# Antibody Fv mutants against a ricin B lectin domain-containing protein

The target was a ricin B lectin domain-containing protein from Amanita thiersii Skay4041.

Target sequence: MSESLQSGHYFIYHGNDLVGRDRREDRSLLPKHIFNKTDDKEPQWTIEALHDGRYKLYARGSPTGVEKGHVVAFLINQARAEEWHITPIRGLKGEYEISSGSKAFWEVSEPGKHSMIKAVPSTGRPEKETIPNPRFIFKIVAVPVGHEE

Starting heavy (HC) and light (LC) chains, each numbered sequentially: VH: EVQLQESGPSLVKPSQTLSLTCSVTGDSVASDWWSWIRKFPGNKLEYMGYIDDDGSTAYHPSLKSRISITRDTSKNQYYLQLNSVTTEDTATYYCASGSEGVWGAGTTVTVSS VL: DIVLTQSPATLSVTPGDSVSLSCRASQSIKWSLHWYQQKSHESPRLLIKYTLLSASGIPSRFSGSGSGTDFTLSINSVETEDFGMYFCQQVYTNNRTFGGGTKLEIK

Computed backbone of the complex, before any changes:
Amino acid sequence: MSESLQSGHYFIYHGNDLVGRDRREDRSLLPKHIFNKTDDKEPQWTIEALHDGRYKLYARGSPTGVEKGHVVAFLINQARAEEWHITPIRGLKGEYEISSGSKAFWEVSEPGKHSMIKAVPSTGRPEKETIPNPRFIFKIVAVPVGHEE
Amino acid sequence: EVQLQESGPSLVKPSQTLSLTCSVTGDSVASDWWSWIRKFPGNKLEYMGYIDDDGSTAYHPSLKSRISITRDTSKNQYYLQLNSVTTEDTATYYCASGSEGVWGAGTTVTVSS
Amino acid sequence: DIVLTQSPATLSVTPGDSVSLSCRASQSIKWSLHWYQQKSHESPRLLIKYTLLSASGIPSRFSGSGSGTDFTLSINSVETEDFGMYFCQQVYTNNRTFGGGTKLEIK
């Protein structure tokens, strides 16, 4: 049986690179991009499990969704945020795909580099989901007990 | 952290059955898939097969007629049996976790009269 | 059967050099390639899974690239602890075939 994530605080990785908002952002209230290999050394996520098995993912308290093909955190207009599916990868414990409908799969386009997380449609993925594509795989790790939230 | 340890005989005679045990700590044998791999003299690695979390198995085609991988979830162990061994089965045998790719220390088995 | 050809067989370098190790598959395996390190008297250690994903605890100087049939393990600024054997493994089929290895040695 696949294990569902509990509501709580997490780190999200691609391989060993941390995923989250950059610490250095402009002071506007425009949506903030989510980056692979963020410059934030402790980018804690809040994950809220919903009653239907989907999730809200919050970066620094701002819920995430999609804008112009990218995963962003909405500082305002937060009704635009997505309710995400977090799907376990068979044979890879603690590894997941993150998506909303057929239109928005989280993708790392430049592995190992500081780059914006894309939200790509299912047509940009292999039809067979039994062959893992590492650009779409994220590790989600609970924040250890006693760590600042 | 998952840890694996192989145990079994270091010497087996030709035509006998090689039996090895992998003892797993730090994870449940029932919650992952588990492999056997061997390394021949000369640094050649051969993937022998795995046992999945539901108990199903897959084996290297060259070994399929004489290999068996089983498990005992109550002992948190899984096992290799290789029937009808020859001197060509002399190798270091490793067990390994599927999801984390953690290998045991290995056990060297010599097949000799 | 899928054949993995690793080159070069031996690579001699000085600590501090950056190197690339090649693995070529006889047919497309998409992203389904793992890299392992085996130092003297040690068991193999998983470095990279599915071409690009660093395993837990692996130093950032190790990275993987490629897809389809041509794959590369890059080591940026080799350290003395990095010398040893490197193996690629295809995980596209249940045979999960290994390459013949590349020995990384001190010049």

All structures and binding effects described here were computed and would need to be confirmed by experiment.

## HC S99Q

HC S99Q, in CDR-H3, was predicted to impair binding severely. The serine had hydrogen-bonded to the backbone of target G91 and K93 and rested against L92 and K93. The mutant could not be placed reliably, though glutamine may have been too long for this loop. The starting Fv remained the working design.

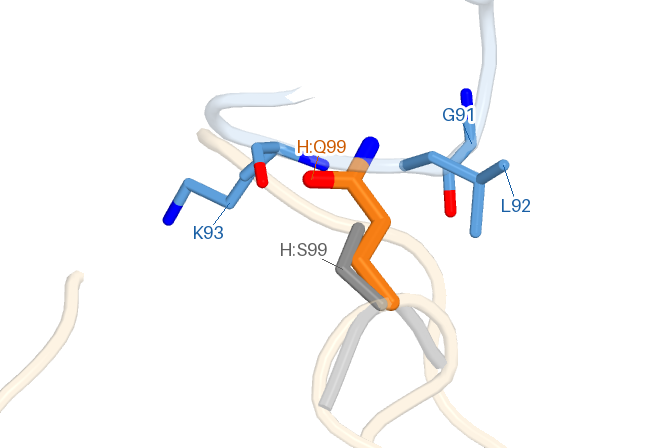
HC S99Q overlaid on the earlier pose, with the old side chain gray, the new one orange and target G91, L92 and K93 blue. In every panel, a dashed line is a polar contact in that particular model; the discussion ignores those that don't recur across predictions.

## HC D54T

The CDR-H2 mutation HC D54T was expected to enhance affinity and entered the working design. Neither residue made lasting contact with the target. Elsewhere, HC D52 lost its salt bridge to target R90, and HC S99 lost its hydrogen bonds to the target backbone. The contacts did not explain the gain.

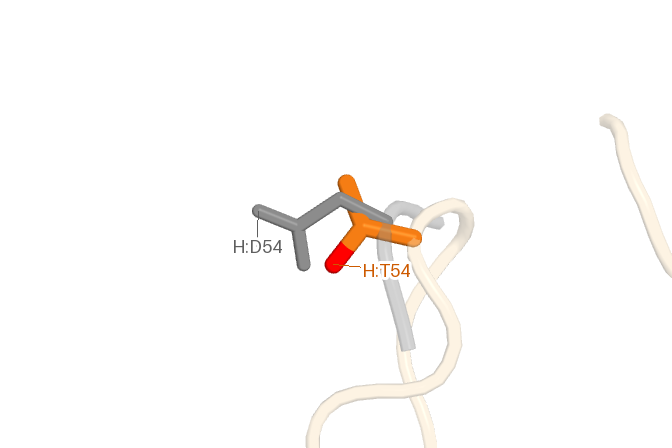
HC D54T, with no target residue near enough to draw.

## HC S99Q

On the new background, HC S99Q was expected to be a much weaker binder and was rejected. Glutamine lay against target G91, whereas serine had touched K93. HC S31 lost its hydrogen bond to K93, and LC K30 and L53 lost contact with target I131 and G15, respectively. The larger side chain may have shifted the whole Fv.

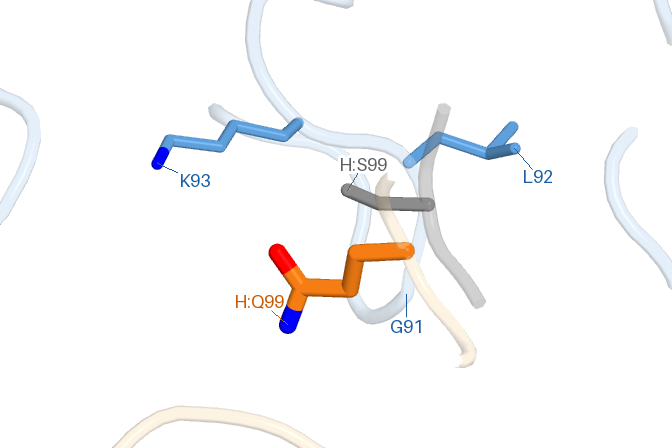
HC S99Q with target G91, L92 and K93.

## LC K49N

The framework mutation LC K49N was predicted to impair binding and was dropped. Lysine had formed a salt bridge with target E95, while the shorter, neutral asparagine only packed against L92. HC D52 and D53 gained salt bridges to target R90, but HC S31 and LC L53 lost contacts. The charge pair with E95 therefore appeared worth preserving.

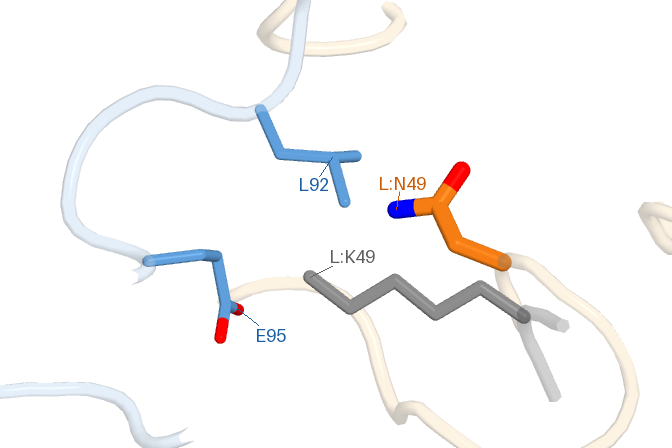
LC K49N with target L92 and E95.

## LC Y50F and L52V

Together, LC Y50F and L52V in CDR-L2 left predicted affinity essentially unchanged, and neither was kept. Phenylalanine retained the tyrosine's contacts with target L92, P132 and P134, and valine retained the leucine's with P111 and P134. LC K30 traded target I131 for a salt bridge with E129. The tyrosine hydroxyl seemed dispensable on this nonpolar surface.

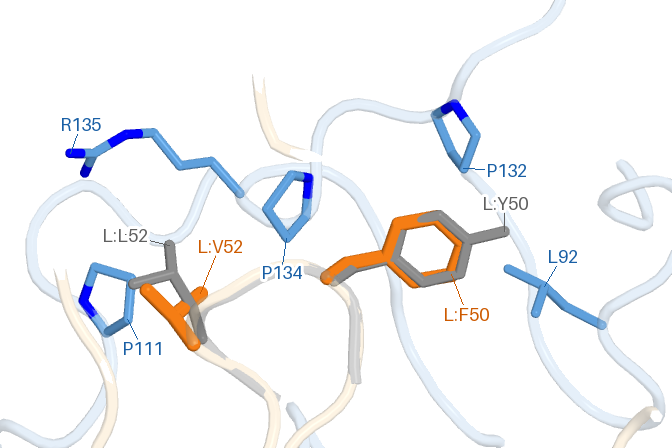
LC Y50F and L52V with target L92, P111, P132, P134 and R135.

## LC Y50H

A large reduction in affinity was expected from LC Y50H, so tyrosine stayed. Its ring had covered target L92, P132 and P134, but the histidine mutant gave no dependable model of the complex. A smaller, more polar ring was probably a poor match for leucine and proline.

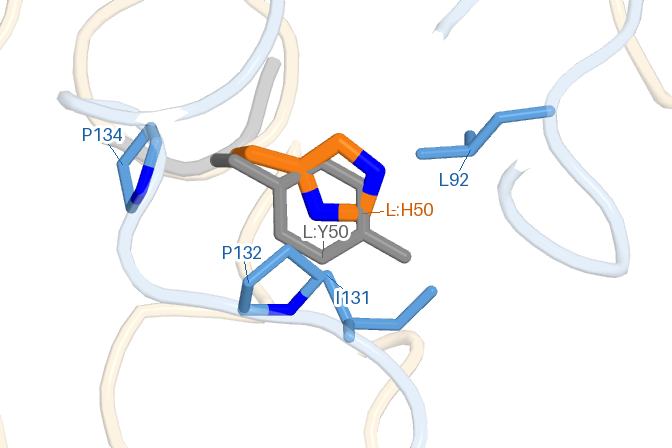
LC Y50H with target L92, I131, P132 and P134.

## LC L52I and A55L

The CDR-L2 double mutant LC L52I and A55L was expected to be a stronger binder and became the working design. Isoleucine occupied the same site as leucine, against target P111 and P134. LC A55 had only grazed target N16, whereas L55 hydrogen-bonded to it through the main chain. LC K30 gained a salt bridge to target E129, and LC S56 lost a hydrogen bond to K139. Neither mutation could be credited individually.

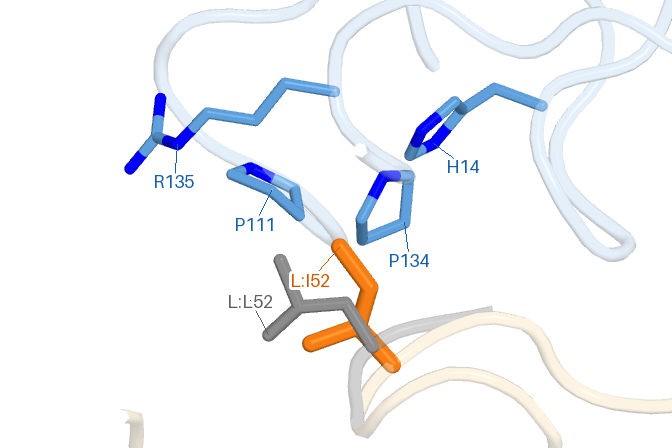
LC L52I with target H14, P111, P134 and R135.

## HC S99Q

Added to this design, HC S99Q was predicted to impair binding and was discarded. Serine now had no persistent target contact, while glutamine reached G91 and K93 and hydrogen-bonded to the K93 backbone. However, HC W33 lost its hydrogen bond to the target G91 backbone. The added contacts may have come at the cost of crowding the loop.

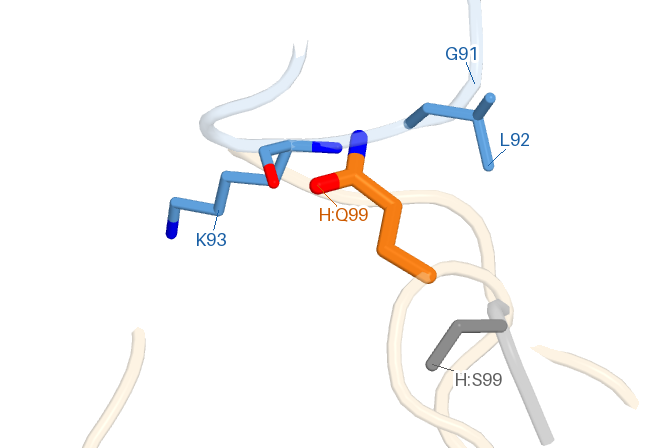
HC S99Q with target G91, L92 and K93.

## HC W33F

HC W33F, in CDR-H1, had little effect on predicted binding and was not adopted. Tryptophan had packed against target G91 and hydrogen-bonded to its backbone. Phenylalanine, lacking the indole NH, only brushed that residue, and LC K30 lost its salt bridge to target E129. Neither interaction appeared essential.

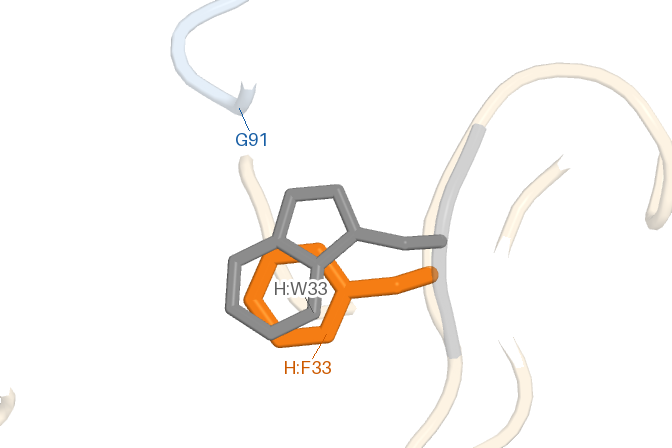
HC W33F with target G91.

## LC I52S

LC I52S was expected to reduce affinity sharply, and isoleucine was retained. The small, polar serine scarcely reached target P111 and P134, which isoleucine had covered, and LC Y50 also lost contact with P134. LC S56 regained its hydrogen bond to target K139, but this apparently could not replace the hydrophobic packing.

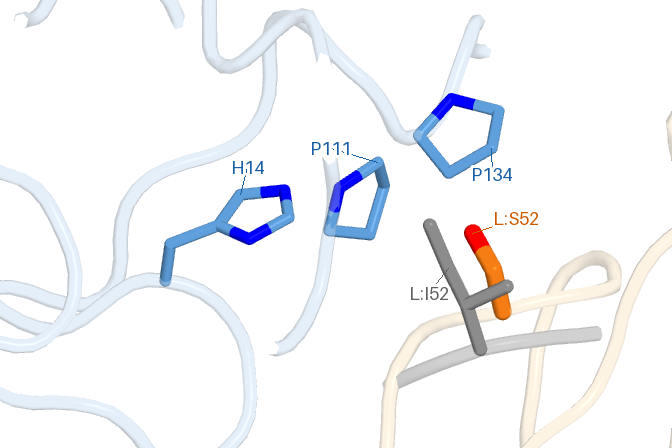
LC I52S with target H14, P111 and P134.

## LC Y50I

With LC Y50I, predicted affinity stayed about level, and the working design was unchanged. Isoleucine preserved the tyrosine's contacts with target L92 and P134 and touched I131 in place of P132. Taken with the phenylalanine and histidine mutants, this suggested that hydrophobic bulk mattered more here than aromaticity.

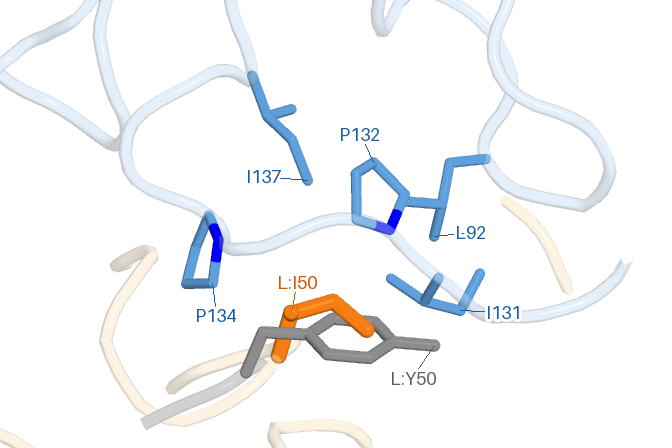
LC Y50I with target L92, I131, P132, P134 and I137.

## HC D53E

The CDR-H2 mutation HC D53E was predicted to leave binding much the same and was not carried forward. Both acids formed a salt bridge with target R90, whose flexible side chain presumably accommodated the extra length. Elsewhere, LC K49 gained contact with target L92, and HC W33 lost its hydrogen bond to G91.

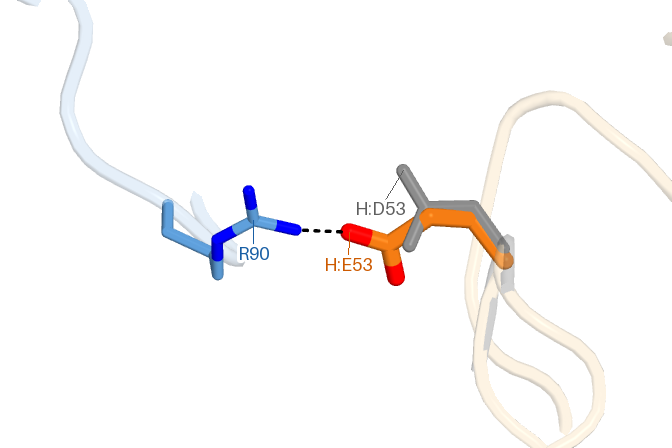
HC D53E with target R90.

## LC I52F

The LC I52F mutant was expected to bind about as well as the working design, which kept isoleucine. Phenylalanine maintained the packing on target P111 and P134 and extended to H14 and R135. The site thus seemed to accept a larger hydrophobic group without rewarding it.

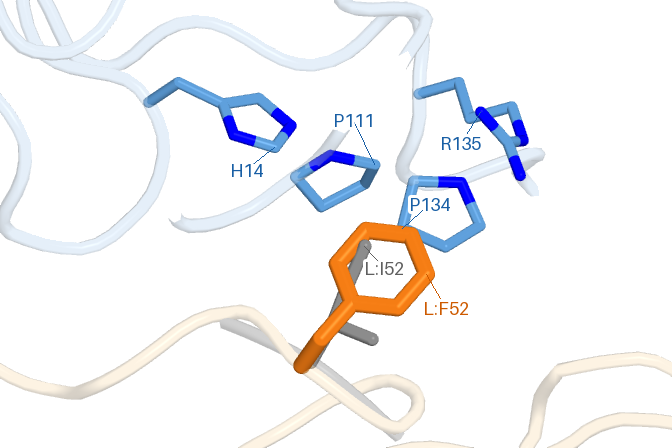
LC I52F with target H14, P111, P134 and R135.

## HC S56E and S99Q

Combining HC S56E in CDR-H2 with HC S99Q was expected to reduce affinity, and both were rejected. Neither residue at HC position 56 engaged the target consistently. Unlike serine, HC Q99 packed against target G91 and K93, while HC W33 again lost its hydrogen bond to G91. The outcome resembled that of S99Q alone, with no sign of rescue by the glutamate.

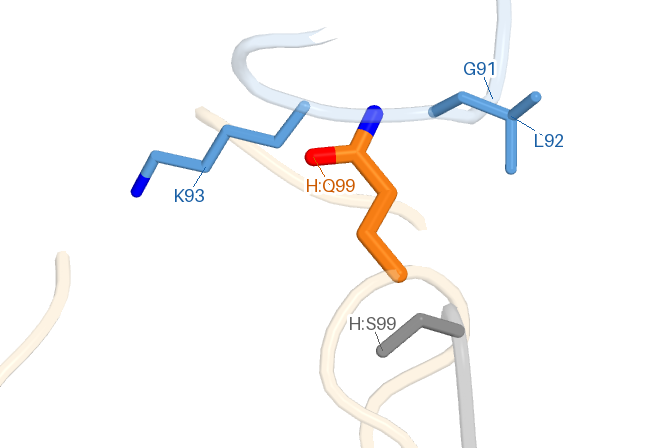
HC S99Q with target G91, L92 and K93.

## HC G98E

HC G98E, in CDR-H3, was predicted to improve binding and joined the working design. Neither glycine nor glutamate held a stable target contact. HC W33 gained packing against target R90 and lost its hydrogen bond to G91, while LC K30 stopped packing against target E129. Glutamate may have restrained CDR-H3 or complemented the basic target loop, but the contacts established neither explanation.

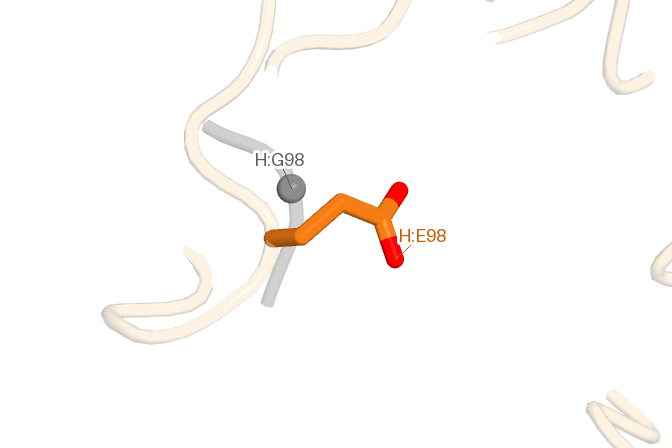
HC G98E, with no target residue within drawing range.

## HC D53K

The charge reversal HC D53K was expected to yield a weaker binder and was set aside. Aspartate had by then been hydrogen-bonding to the backbone of target M1, whereas lysine formed a salt bridge with E3. HC D52 lost its salt bridge to target R90, and HC S31 its hydrogen bond to K93. A positive charge probably disturbed the pairing with these basic residues.

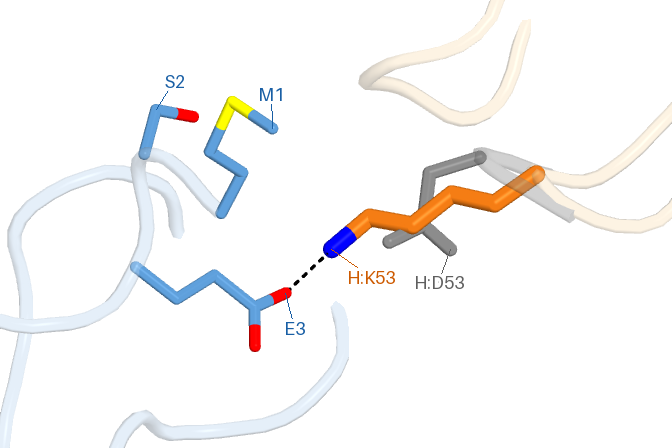
HC D53K with target M1, S2 and E3.

## Final design

The best design carried HC D54T and G98E with LC L52I and A55L. It was expected to be a much stronger binder than the starting Fv, and its interface was modelled with confidence.

Final sequences: VH: EVQLQESGPSLVKPSQTLSLTCSVTGDSVASDWWSWIRKFPGNKLEYMGYIDDTGSTAYHPSLKSRISITRDTSKNQYYLQLNSVTTEDTATYYCASESEGVWGAGTTVTVSS VL: DIVLTQSPATLSVTPGDSVSLSCRASQSIKWSLHWYQQKSHESPRLLIKYTILSLSGIPSRFSGSGSGTDFTLSINSVETEDFGMYFCQQVYTNNRTFGGGTKLEIK

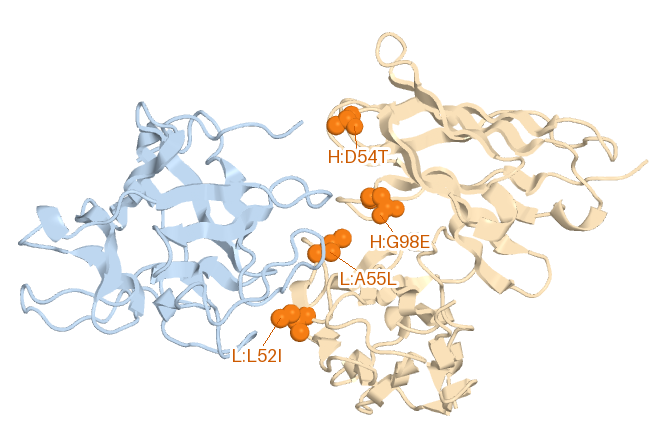
The final complex, with the target pale blue, the Fv pale orange and the mutated side chains as orange spheres.

## What the predictions favored

The predictions favored hydrophobic coverage of the target surface around P134. LC Y50 covered target L92, P132 and P134, and LC I52 covered P111 and P134. Other nonpolar side chains were tolerated at both positions, but histidine at 50 and serine at 52 were strongly disfavored. LC W31, L53 and Y92, which were never varied, extended this packing to target N133, I137 and I131, respectively. The LC L55 main chain bonded to target N16.

Around this patch, the predictions favored complementary charges. LC K49 paired with target E95 and HC D52 with R90, while HC D27 and S31 held K93. An acid suited HC position 53, and lysine there or asparagine at LC position 49 was best avoided.

At HC position 99, beside target G91 to K93, the small serine was preferred to glutamine in every background, even when glutamine added contacts. HC position 33 accepted either aromatic residue examined. Threonine at HC position 54 and glutamate at HC position 98 were favored without steady target contact, so their predicted benefit was probably indirect.